The target is a DUF928 domain-containing protein from Cyanophyceae.

Target sequence, possibly a single domain of the protein: MTHLSIARLVCYLWLSSMAVAPLAWAEPFQPPNRGLPGRREGAATRGCVLGRPSRLVALLPDTNLGLTTEAYPTFFWYMPRSQARFVEFSLYQANPEGDRQLIYSSTLSVANEAGIASVSLPQHSGLPALEIGQDYQWSVAIICNPNNRRGDLRVDGWVHRITPEDDLAAALATANRSEQVGLYASHGVWFDAVGTLAELQMADPEDPELQARWQELLESVGLAVIAEQPFLGAATTPLTLLP

Starting minibinder, 94 residues: EERAYGHEFLDKLFKGLSREQFEARVEELVKDNPKAKPLGDKIRALYDSIKDGASPEQKLKDYLAVVEAVNESNDPDVYAALLRFLGAIMDANQ

Predicted structure:
């Protein structure tokens, strides 16, 4: 049985973006049964954030942990409009003693407008690939005042690298990029799902199906409020200072 | 690859900056934090390489010397002074 009522199907036929076909829905993101502590969203009542919503949001499931199959994944956040010129991205490896070790940091210039920003870990830079089976903490900080870093607006979350199971790997091998988004999402591979869909949408920004899939993916993890924000591209590192 | 370690950004940023403007900003950098003097010296070397049309390899080397100076300072005040320096130049070039 389809999950659509006759009334909803009729609405689909009336809307230019919705077809009669029951393909109007995509598989929702299926989170893994594990989460980690952190702060996916940060709100500022004062400081250098100007826009609304006045929140810094890491694009993560509400479990605060995303899976990836990639050695050098791309991290996404909603960047609110602000007076800040710089954002700091940080990546930490957790130690068995409960401490964490900074393993990568980058200073990124801020776009002039609010939107979805991103950064990829640099391949061929001396930074080792993420280890399969390891948790890493990542953080984005808006630097409102370089002389007072305690005033940063900061979010953080986690990434965990996996090897896809055999059935997922086989399905991915025969899937095009658009089909891979659904495979990643239904198997709980957040970073690959978001990254692949973002890539497709940036290549064809006026495609209403890609826009709807983006909105559905973000809604599935409780991020509907930022789903219509434009992509800013990579947080385009005209200024990336390697450690 | 994404091997733009900021040197292409600084190349464009410094090319548009007169010597007088550049020196005023470097003076502010060092005045705000005297420990930033080694950093200021490396920034001047990079600026000279850019304005003299040095090879891409030499400009990259001079850029990496700036990065090293920041890391070796291991001083949040030096880092803050650098961000203010860059921000002021970026604002002036808009």
């Amino acid at each position: 049985m389809t999950h659509l009522s006759i009334a909803r199907l009729v609405c689909y036929l009336w809307l230019s973006s919705m077809a009669v076909a029951p393909l109007a829905w995509a598989e929702p993101f299926q989170p893994p049964n594990r989460g980690l502590p952190g702060r996916r969203e940060g709100a500022a009542t004062r400081g250098c954030v100007l826009g609304r919503p006045s929140r810094l949001v890491a694009l993560l499931p509400d479990t605060n942990l995303g899976l990836t199959t990639e050695a050098y994944p791309t991290f996404f956040w909603y960047m609110p409009r602000s007076q800040a010129r710089f954002v700091e991205f940080s990546l930490y490896q957790a130690n068995p003693e409960g401490d964490r070790q900074l393993i990568y940091s980058s200073t990124l210039s801020v776009a002039n407008e609010a939107g979805i920003a991103s950064v990829s870990l640099p391949q061929h830079s001396g930074l080792p690939a993420l280890e399969i089976g390891q948790d890493y903490q990542w953080s984005v900080a808006i630097i409102c005042n370089p002389n007072n870093r305690r005033g940063d607006l900061r979010v953080d979350g986690w990434v965990h690298r996996i090897t896809p199971e055999d059935d997922l790997a086989a399905a991915l091998a025969t899937a095009n990029r658009s089909e891979q988004v659904g495979l990643y999402a239904s198997h709980g591979v957040w970073f690959d799902a978001v990254g692949t869909l973002a890539e497709l949408q940036m290549a064809d920004p006026e495609d209403p199906e890609l826009q709807a899939r983006w909105q559905e993916l973000l809604e599935s993890v409780g991020l509907a409020v930022i789903a219509e924000q434009p992509f800013l591209g990579a947080a385009t590192t005209p200024l990336t200072l390697l450690p | 690859e994404e091997r733009a370690y900021g040197h292409e950004f600084l190349d464009k940023l410094f090319k548009g900056l007169s010597r007088e403007q550049f020196e005023a900003r470097v003076e502010e950098l060092v005045k705000d934090n005297p420990k930033a003097k080694p950093l200021g010296d490396k920034i001047r070397a990079l600026y000279d390489s850019i304005k003299d049309g040095a090879s891409p390899e030499q400009k990259l080397k001079d850029y990496l010397a700036v990065v090293e100076a920041v890391n070796e300072s291991n001083d949040p005040d030096v880092y803050a002074a650098l961000l203010r320096f860059l921000g002021a130049i970026m604002d002036a070039n808009q």

Every structure and effect described here is a computed prediction, with no lab measurement behind it.

The predicted effect of E1P, R3K and L86S together was much weaker binding than in the starting design, which remained the running best. Binder E1 had rested against target H124, binder R3 had hydrogen-bonded to that residue's backbone, and binder L86, in helix 5, had leaned on target F86. The mutant could not be placed reliably on the target. Serine would give up a hydrophobic contact with an aromatic ring, but the loss could not be assigned to any one mutation.

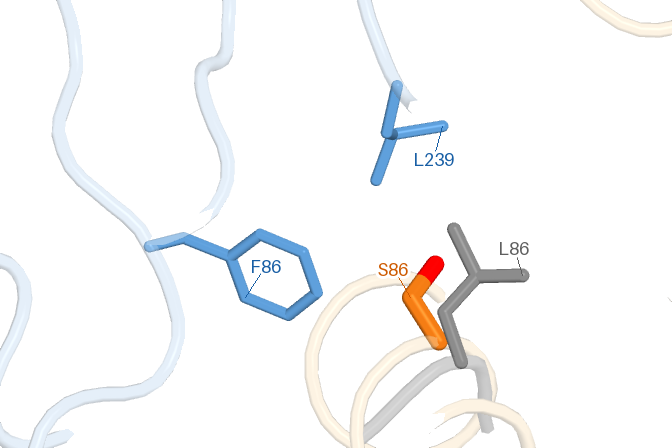
L86S near target F86 and L239, with the mutant overlaid on the earlier pose, the old side chain in gray, the new one in orange and target residues in blue. Only one of the repeated predictions is pictured each time, with dashes for its possible hydrogen bonds; the text goes by what most predictions agree on, which may be fewer bonds.

Seemingly, the F9Y mutant's predicted affinity for the target was lower than that of the running best. Binder F9, in helix 1, had lain against P238 and L239 near the target's C-terminus, and the mutant had no dependable binding pose. Tyrosine adds only a hydroxyl, which suggested that this nonpolar spot had little room or no partner for a polar group.

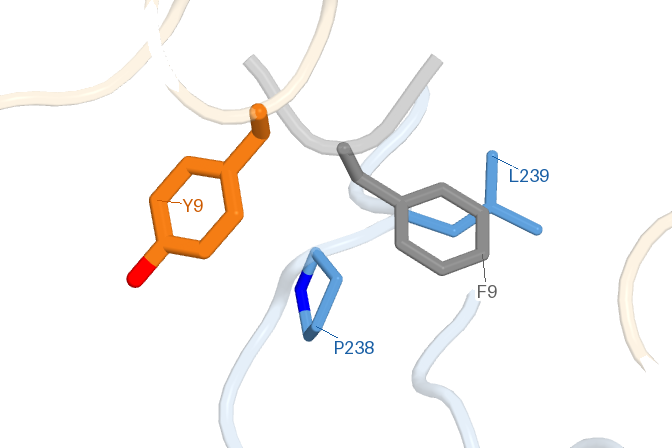
F9Y overlaid on the earlier pose, beside target P238 and L239.

F9H likely disfavored complex formation. The contacts of binder F9 with target P238 and L239 gave way to an uncertain placement. Histidine is smaller than phenylalanine and tyrosine is larger, yet both are more polar, so polarity seemed a better explanation than size for the two losses.

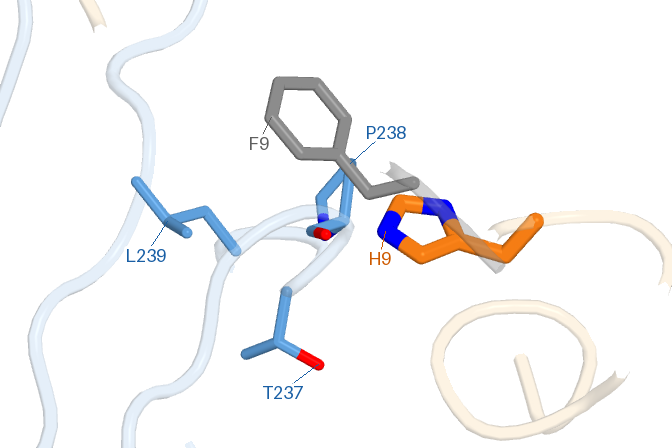
F9H overlaid on the earlier pose, with target T237, P238 and L239.

Introducing M90Q was predicted to lower binding to the target. Binder M90, in helix 5, had lain across target R85 and F86, whereas the glutamine mutant's position was unresolved. The two side chains are similar in length, but an amide is probably a poorer match than a thioether for an aromatic ring and the aliphatic stem of an arginine.

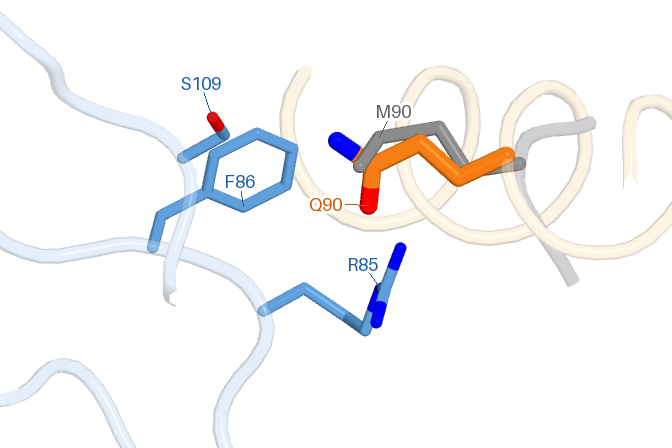
M90Q superimposed on the earlier pose, near target R85, F86 and S109.

L83I was evaluated next, and the result was modelled as a far looser binder than the running best. Binder L83, in helix 5, had nestled among target F86, I143 and P146, and no trustworthy complex emerged with isoleucine. Since the mutation preserves size and hydrophobicity, shape may have mattered: isoleucine branches closer to the backbone and is also less comfortable in a helix.

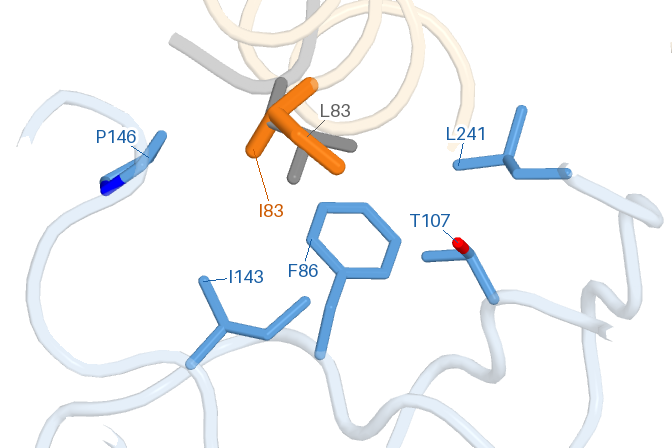
L83I among target F86, T107, I143, P146 and L241.

The expected effect of L83Y was that binding got much weaker. Where leucine had fitted against target F86, I143 and P146, tyrosine left the binder without a clear docking position. A long, rigid ring with a polar tip presumably could not reproduce leucine's fit in this hydrophobic patch.

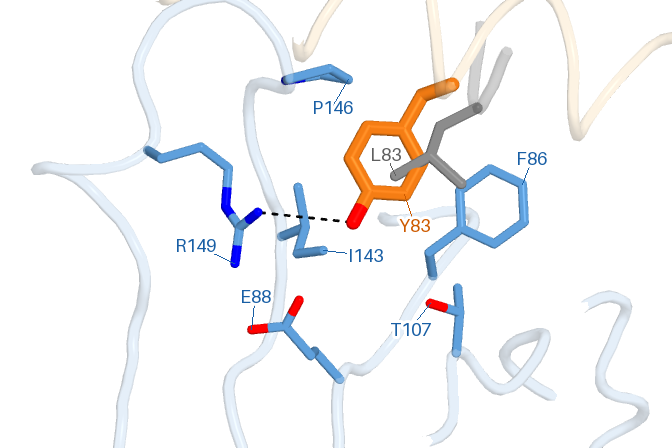
L83Y with target F86, E88, I143, P146 and R149.

The mutant combining R3P, G6Y and Y79R seemingly had a lower predicted affinity than the running best. Binder R3 had bonded to the backbone of target H124, binder G6 in helix 1 had only grazed target residues T237 to T240, and binder Y79 in helix 5 had hydrogen-bonded to target T107. The new contacts could not be read with confidence. Added bulk at position 6 or a charge at position 79 could each have been costly, but this mutant did not separate the three mutations.

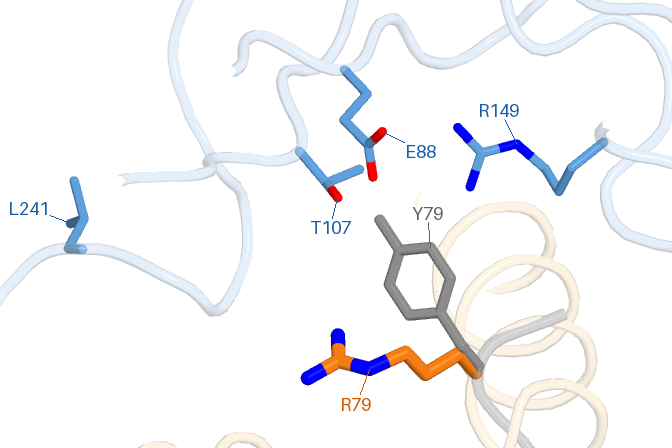
Y79R near target E88, T107, R149 and L241.

L83S likely disfavored complex formation, and by a wide margin. The mutant had no settled pose, and serine is probably too short and polar to cover target F86, I143 and P146 as leucine had. Shrinking this side chain thus fared as poorly as enlarging or rebranching it.

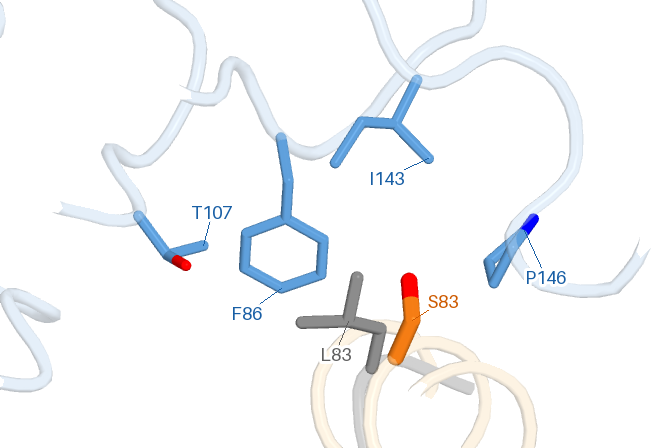
L83S laid over the earlier pose, with target F86, T107, I143 and P146.

Introducing A80V was expected to lower binding sharply. Binder A80, in helix 5, had sat against P146 and N147 of a target loop, and the valine mutant could not be positioned reliably. Alanine's lone methyl group may have let the helix approach that loop more closely than a branched side chain could.

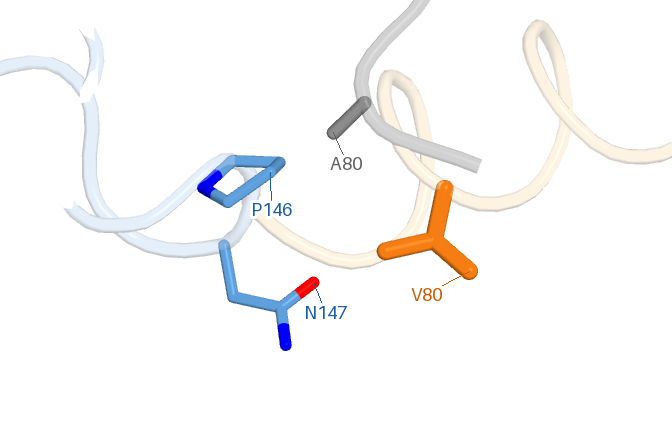
A80V beside target P146 and N147.

When L83M was evaluated, the mutant was computed to be a much looser binder than the running best. Methionine is hydrophobic and flexible, yet no convincing arrangement replaced leucine's contacts with target F86, I143 and P146. Taken with isoleucine, tyrosine and serine, this suggested that the patch required leucine's particular shape and that hydrophobicity alone was insufficient.

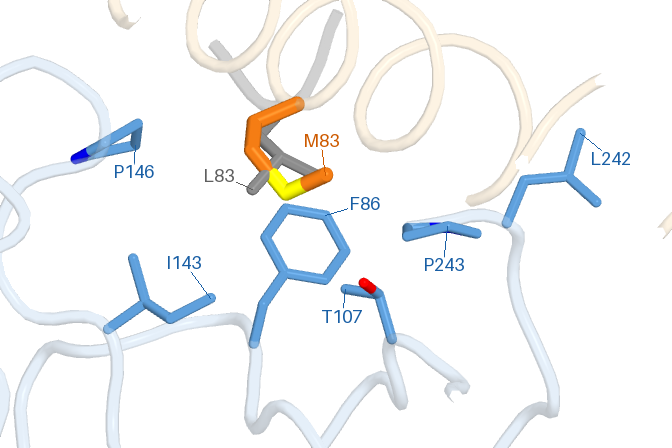
L83M with target F86, T107, I143, P146, L242 and P243.

The likely effect of R3P alone was that predicted binding got stronger, and this mutant became the running best. In the binder's N-terminal loop, arginine's hydrogen bond to the backbone of target H124 disappeared, and proline made no lasting target contact. Elsewhere, binder V70 gained a contact with target L241. Proline restricts the backbone, so the benefit may have come indirectly, through how the binder was seated. The result also hinted that G6Y, Y79R or both had caused the loss when combined with R3P.

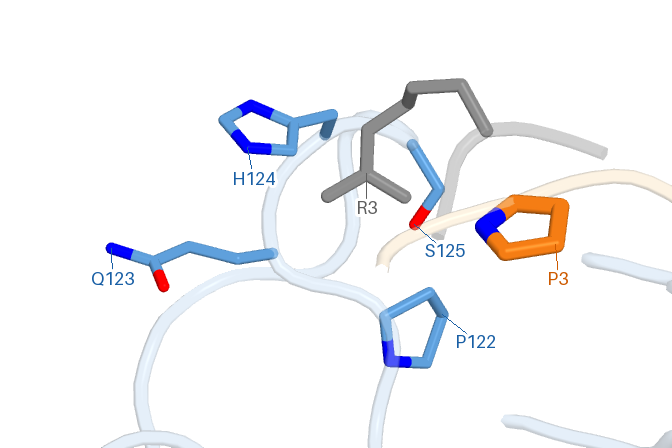
R3P near target P122, Q123, H124 and S125.

Seemingly, the P56D mutant's computed affinity was lower than that of the running best, which now carried R3P. Neither proline nor aspartate at this position in binder helix 4 touched the target consistently. Three interactions were nevertheless lost: binder Y5 with target S125, binder V70 with target L241, and the hydrogen bond from binder N71 to the backbone of target L242. A shift of helix 4 was possible, but local contacts did not explain the result.

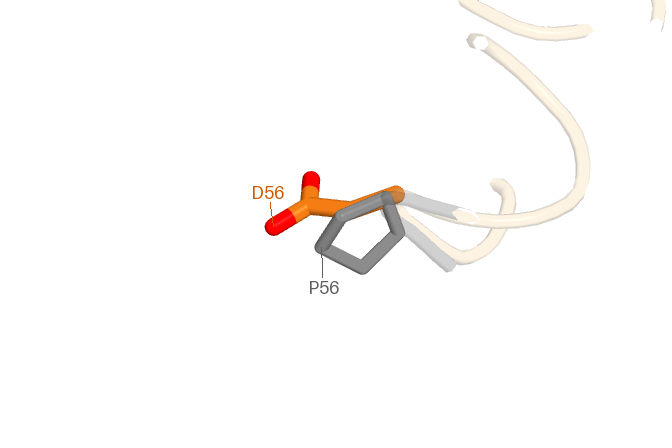
P56D, with no target residue close enough to be drawn.

F9S, Y63K and A80F together likely disfavored complex formation strongly. In the running best, binder F9 lay against target T236 and P238, binder Y63 in helix 4 hydrogen-bonded to the backbone of target P238 and T240, and binder A80 met target P146 and N147. The mutant had no reliable pose. It removed two aromatic rings that had faced the target's C-terminal stretch and put a large one at a seemingly tight spot, and any of these could have contributed.

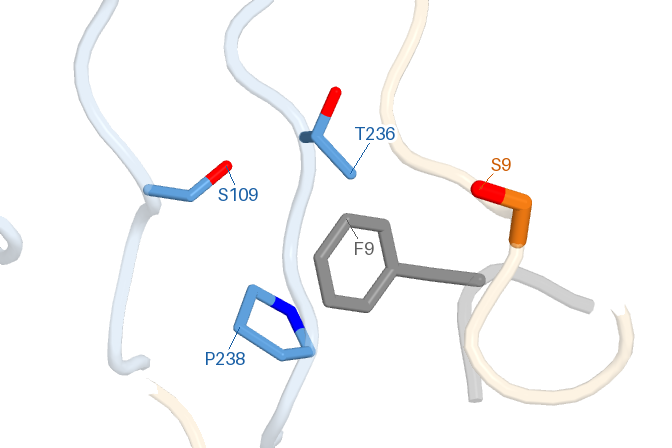
F9S overlaid on the earlier pose, near target S109, T236 and P238.

Introducing F9Y, L83S and R84Q was predicted to lower binding greatly. Binder F9 had contacted target T236 and P238, binder L83 had covered target F86, I143 and P146, and binder R84 in helix 5 had hydrogen-bonded to target N147. Where the mutant would sit was unclear. F9Y and L83S had each been unfavorable alone in the starting design, so little could be inferred about R84Q.

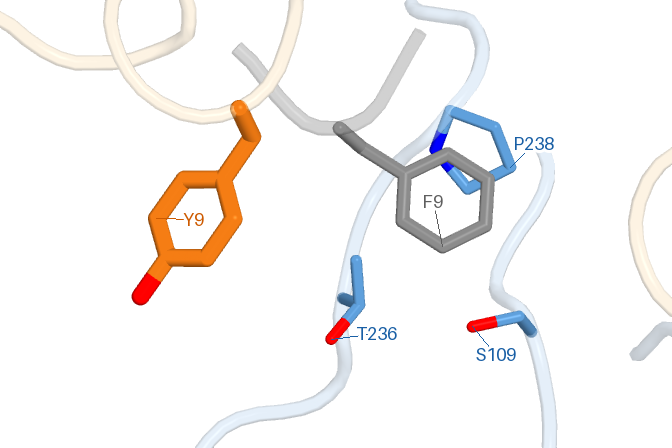
F9Y superimposed on the earlier pose, with target S109, T236 and P238.

Y79W was then evaluated, giving a predicted looser binder than the running best. Binder Y79 had hydrogen-bonded to T107 on a target strand, whereas tryptophan pressed against target T107, L239 and L241 without that bond. Binder V70 also lost target L241, and binder N71 lost its bond to the backbone of target L242. The larger ring may have gained its contacts at the expense of both the hydroxyl interaction and the fit of helix 4.

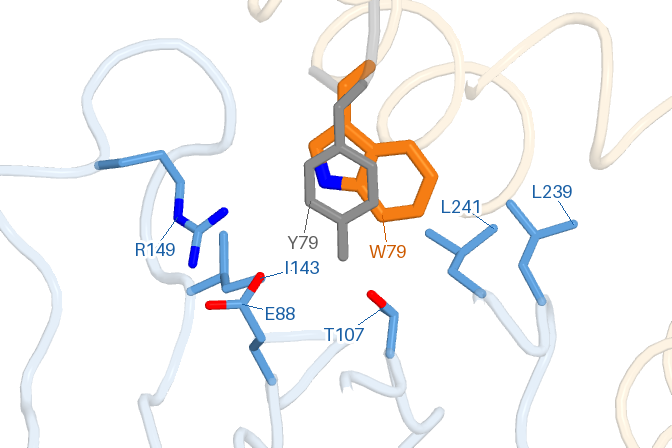
Y79W among target E88, T107, I143, R149, L239 and L241.

The computed effect of N71K was that binding got stronger, so it joined R3P in the running best. Binder N71, in helix 4, had hydrogen-bonded to the backbone of target L242, while lysine only brushed target L241, L242 and P243. Binder Y79, however, gained a contact with target L241. Releasing the bond may have allowed better hydrophobic packing nearby, and lysine generally suits a helix better than asparagine does.

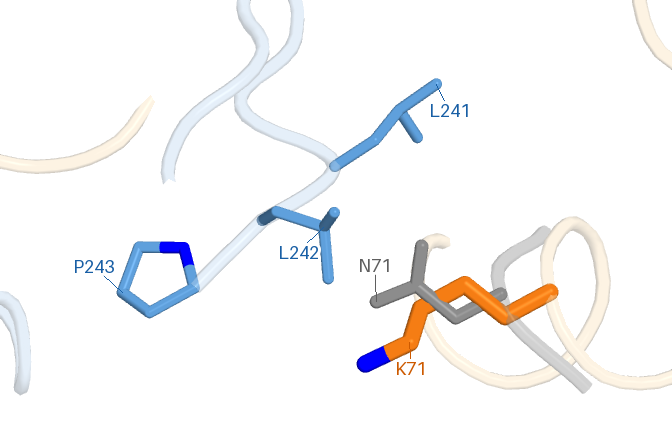
N71K beside target L241, L242 and P243.

The mutant with E1Q, L29M and D52A seemingly had a higher predicted affinity than the running best, and all three mutations were carried forward. At the binder's N-terminus, glutamate had skimmed target H124, and glutamine skimmed target Q123 and H124. Binder positions 29, in helix 2, and 52, in helix 3, had no persistent target contact before or after, and binder L86 lost its contact with target F86. The mutant shed two negative charges, but the contacts did not explain the gain, and no single mutation could be credited.

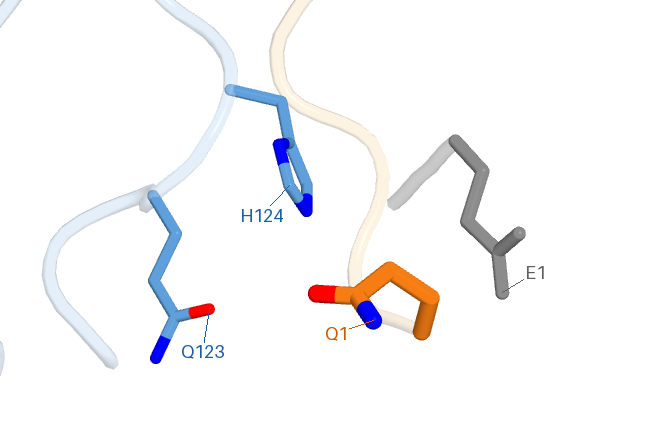
E1Q near target Q123 and H124, with the old binder laid onto the new pose.

S73A likely disfavored complex formation and was not kept. This position in binder helix 4 made no stable target contact with either side chain. Binder K71 gained a hydrogen bond to the backbone of target L242, and binder L86 met target P238, but binder Y63 and L82 both lost target L239, and binder Y79 lost target L241. Removing the hydroxyl may have shifted the helices, with the lost packing outweighing the new contacts.

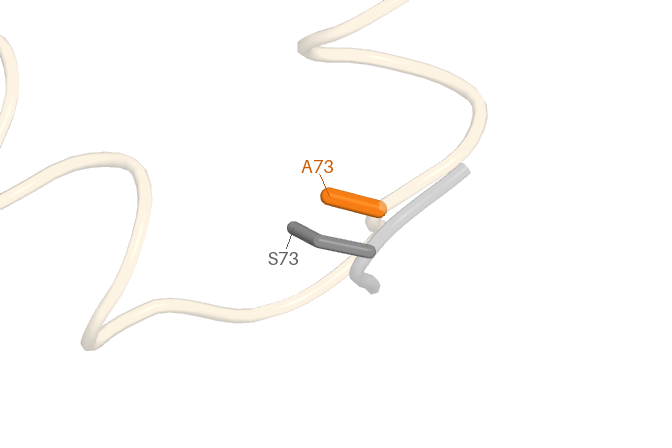
S73A, with no target residue near enough to be shown.

The overall best design carried E1Q, R3P, L29M, D52A and N71K. It had a confidently modelled interface and was predicted to bind far better than the starting design.

Its sequence: QEPAYGHEFLDKLFKGLSREQFEARVEEMVKDNPKAKPLGDKIRALYDSIKAGASPEQKLKDYLAVVEAVKESNDPDVYAALLRFLGAIMDANQ

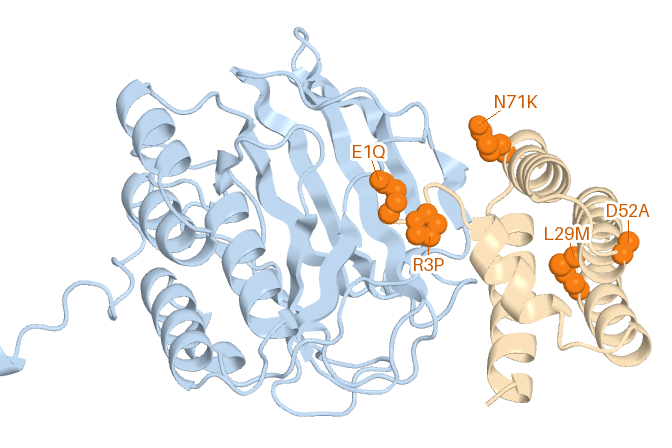
The whole final complex, with the target in pale blue, the binder in pale orange and the side chains that differ from the start as orange spheres.

The predictions favored a binder that covered two largely hydrophobic areas of the target. At the patch around target F86 and P146, they favored leucine at binder position 83, a small alanine at 80 and methionine over glutamine at 90. Polar contacts bordered this patch in the final model, with binder R84 hydrogen-bonded to target N147 and binder D91 in a salt bridge with target R85, although neither was tested alone.

Along the target's C-terminal stretch, the predictions favored a nonpolar phenylalanine at binder position 9, against target P238, and tyrosine at 79, which both bonded to target T107 and touched target L241. Binder Y63 and L82 covered target L239, with Y63 also bonding to the backbone of target T240, and binder V67 and V70 covered target L241. The changes to avoid were polar rings at binder position 9, extra bulk at 79 or 80, any of the tested replacements at 83, and P56D or S73A despite their lack of steady target contact. Predicted gains came from the margins or away from the interface, notably proline at 3 and lysine at 71, each of which gave up a hydrogen bond to the target backbone while packing on target L241 increased.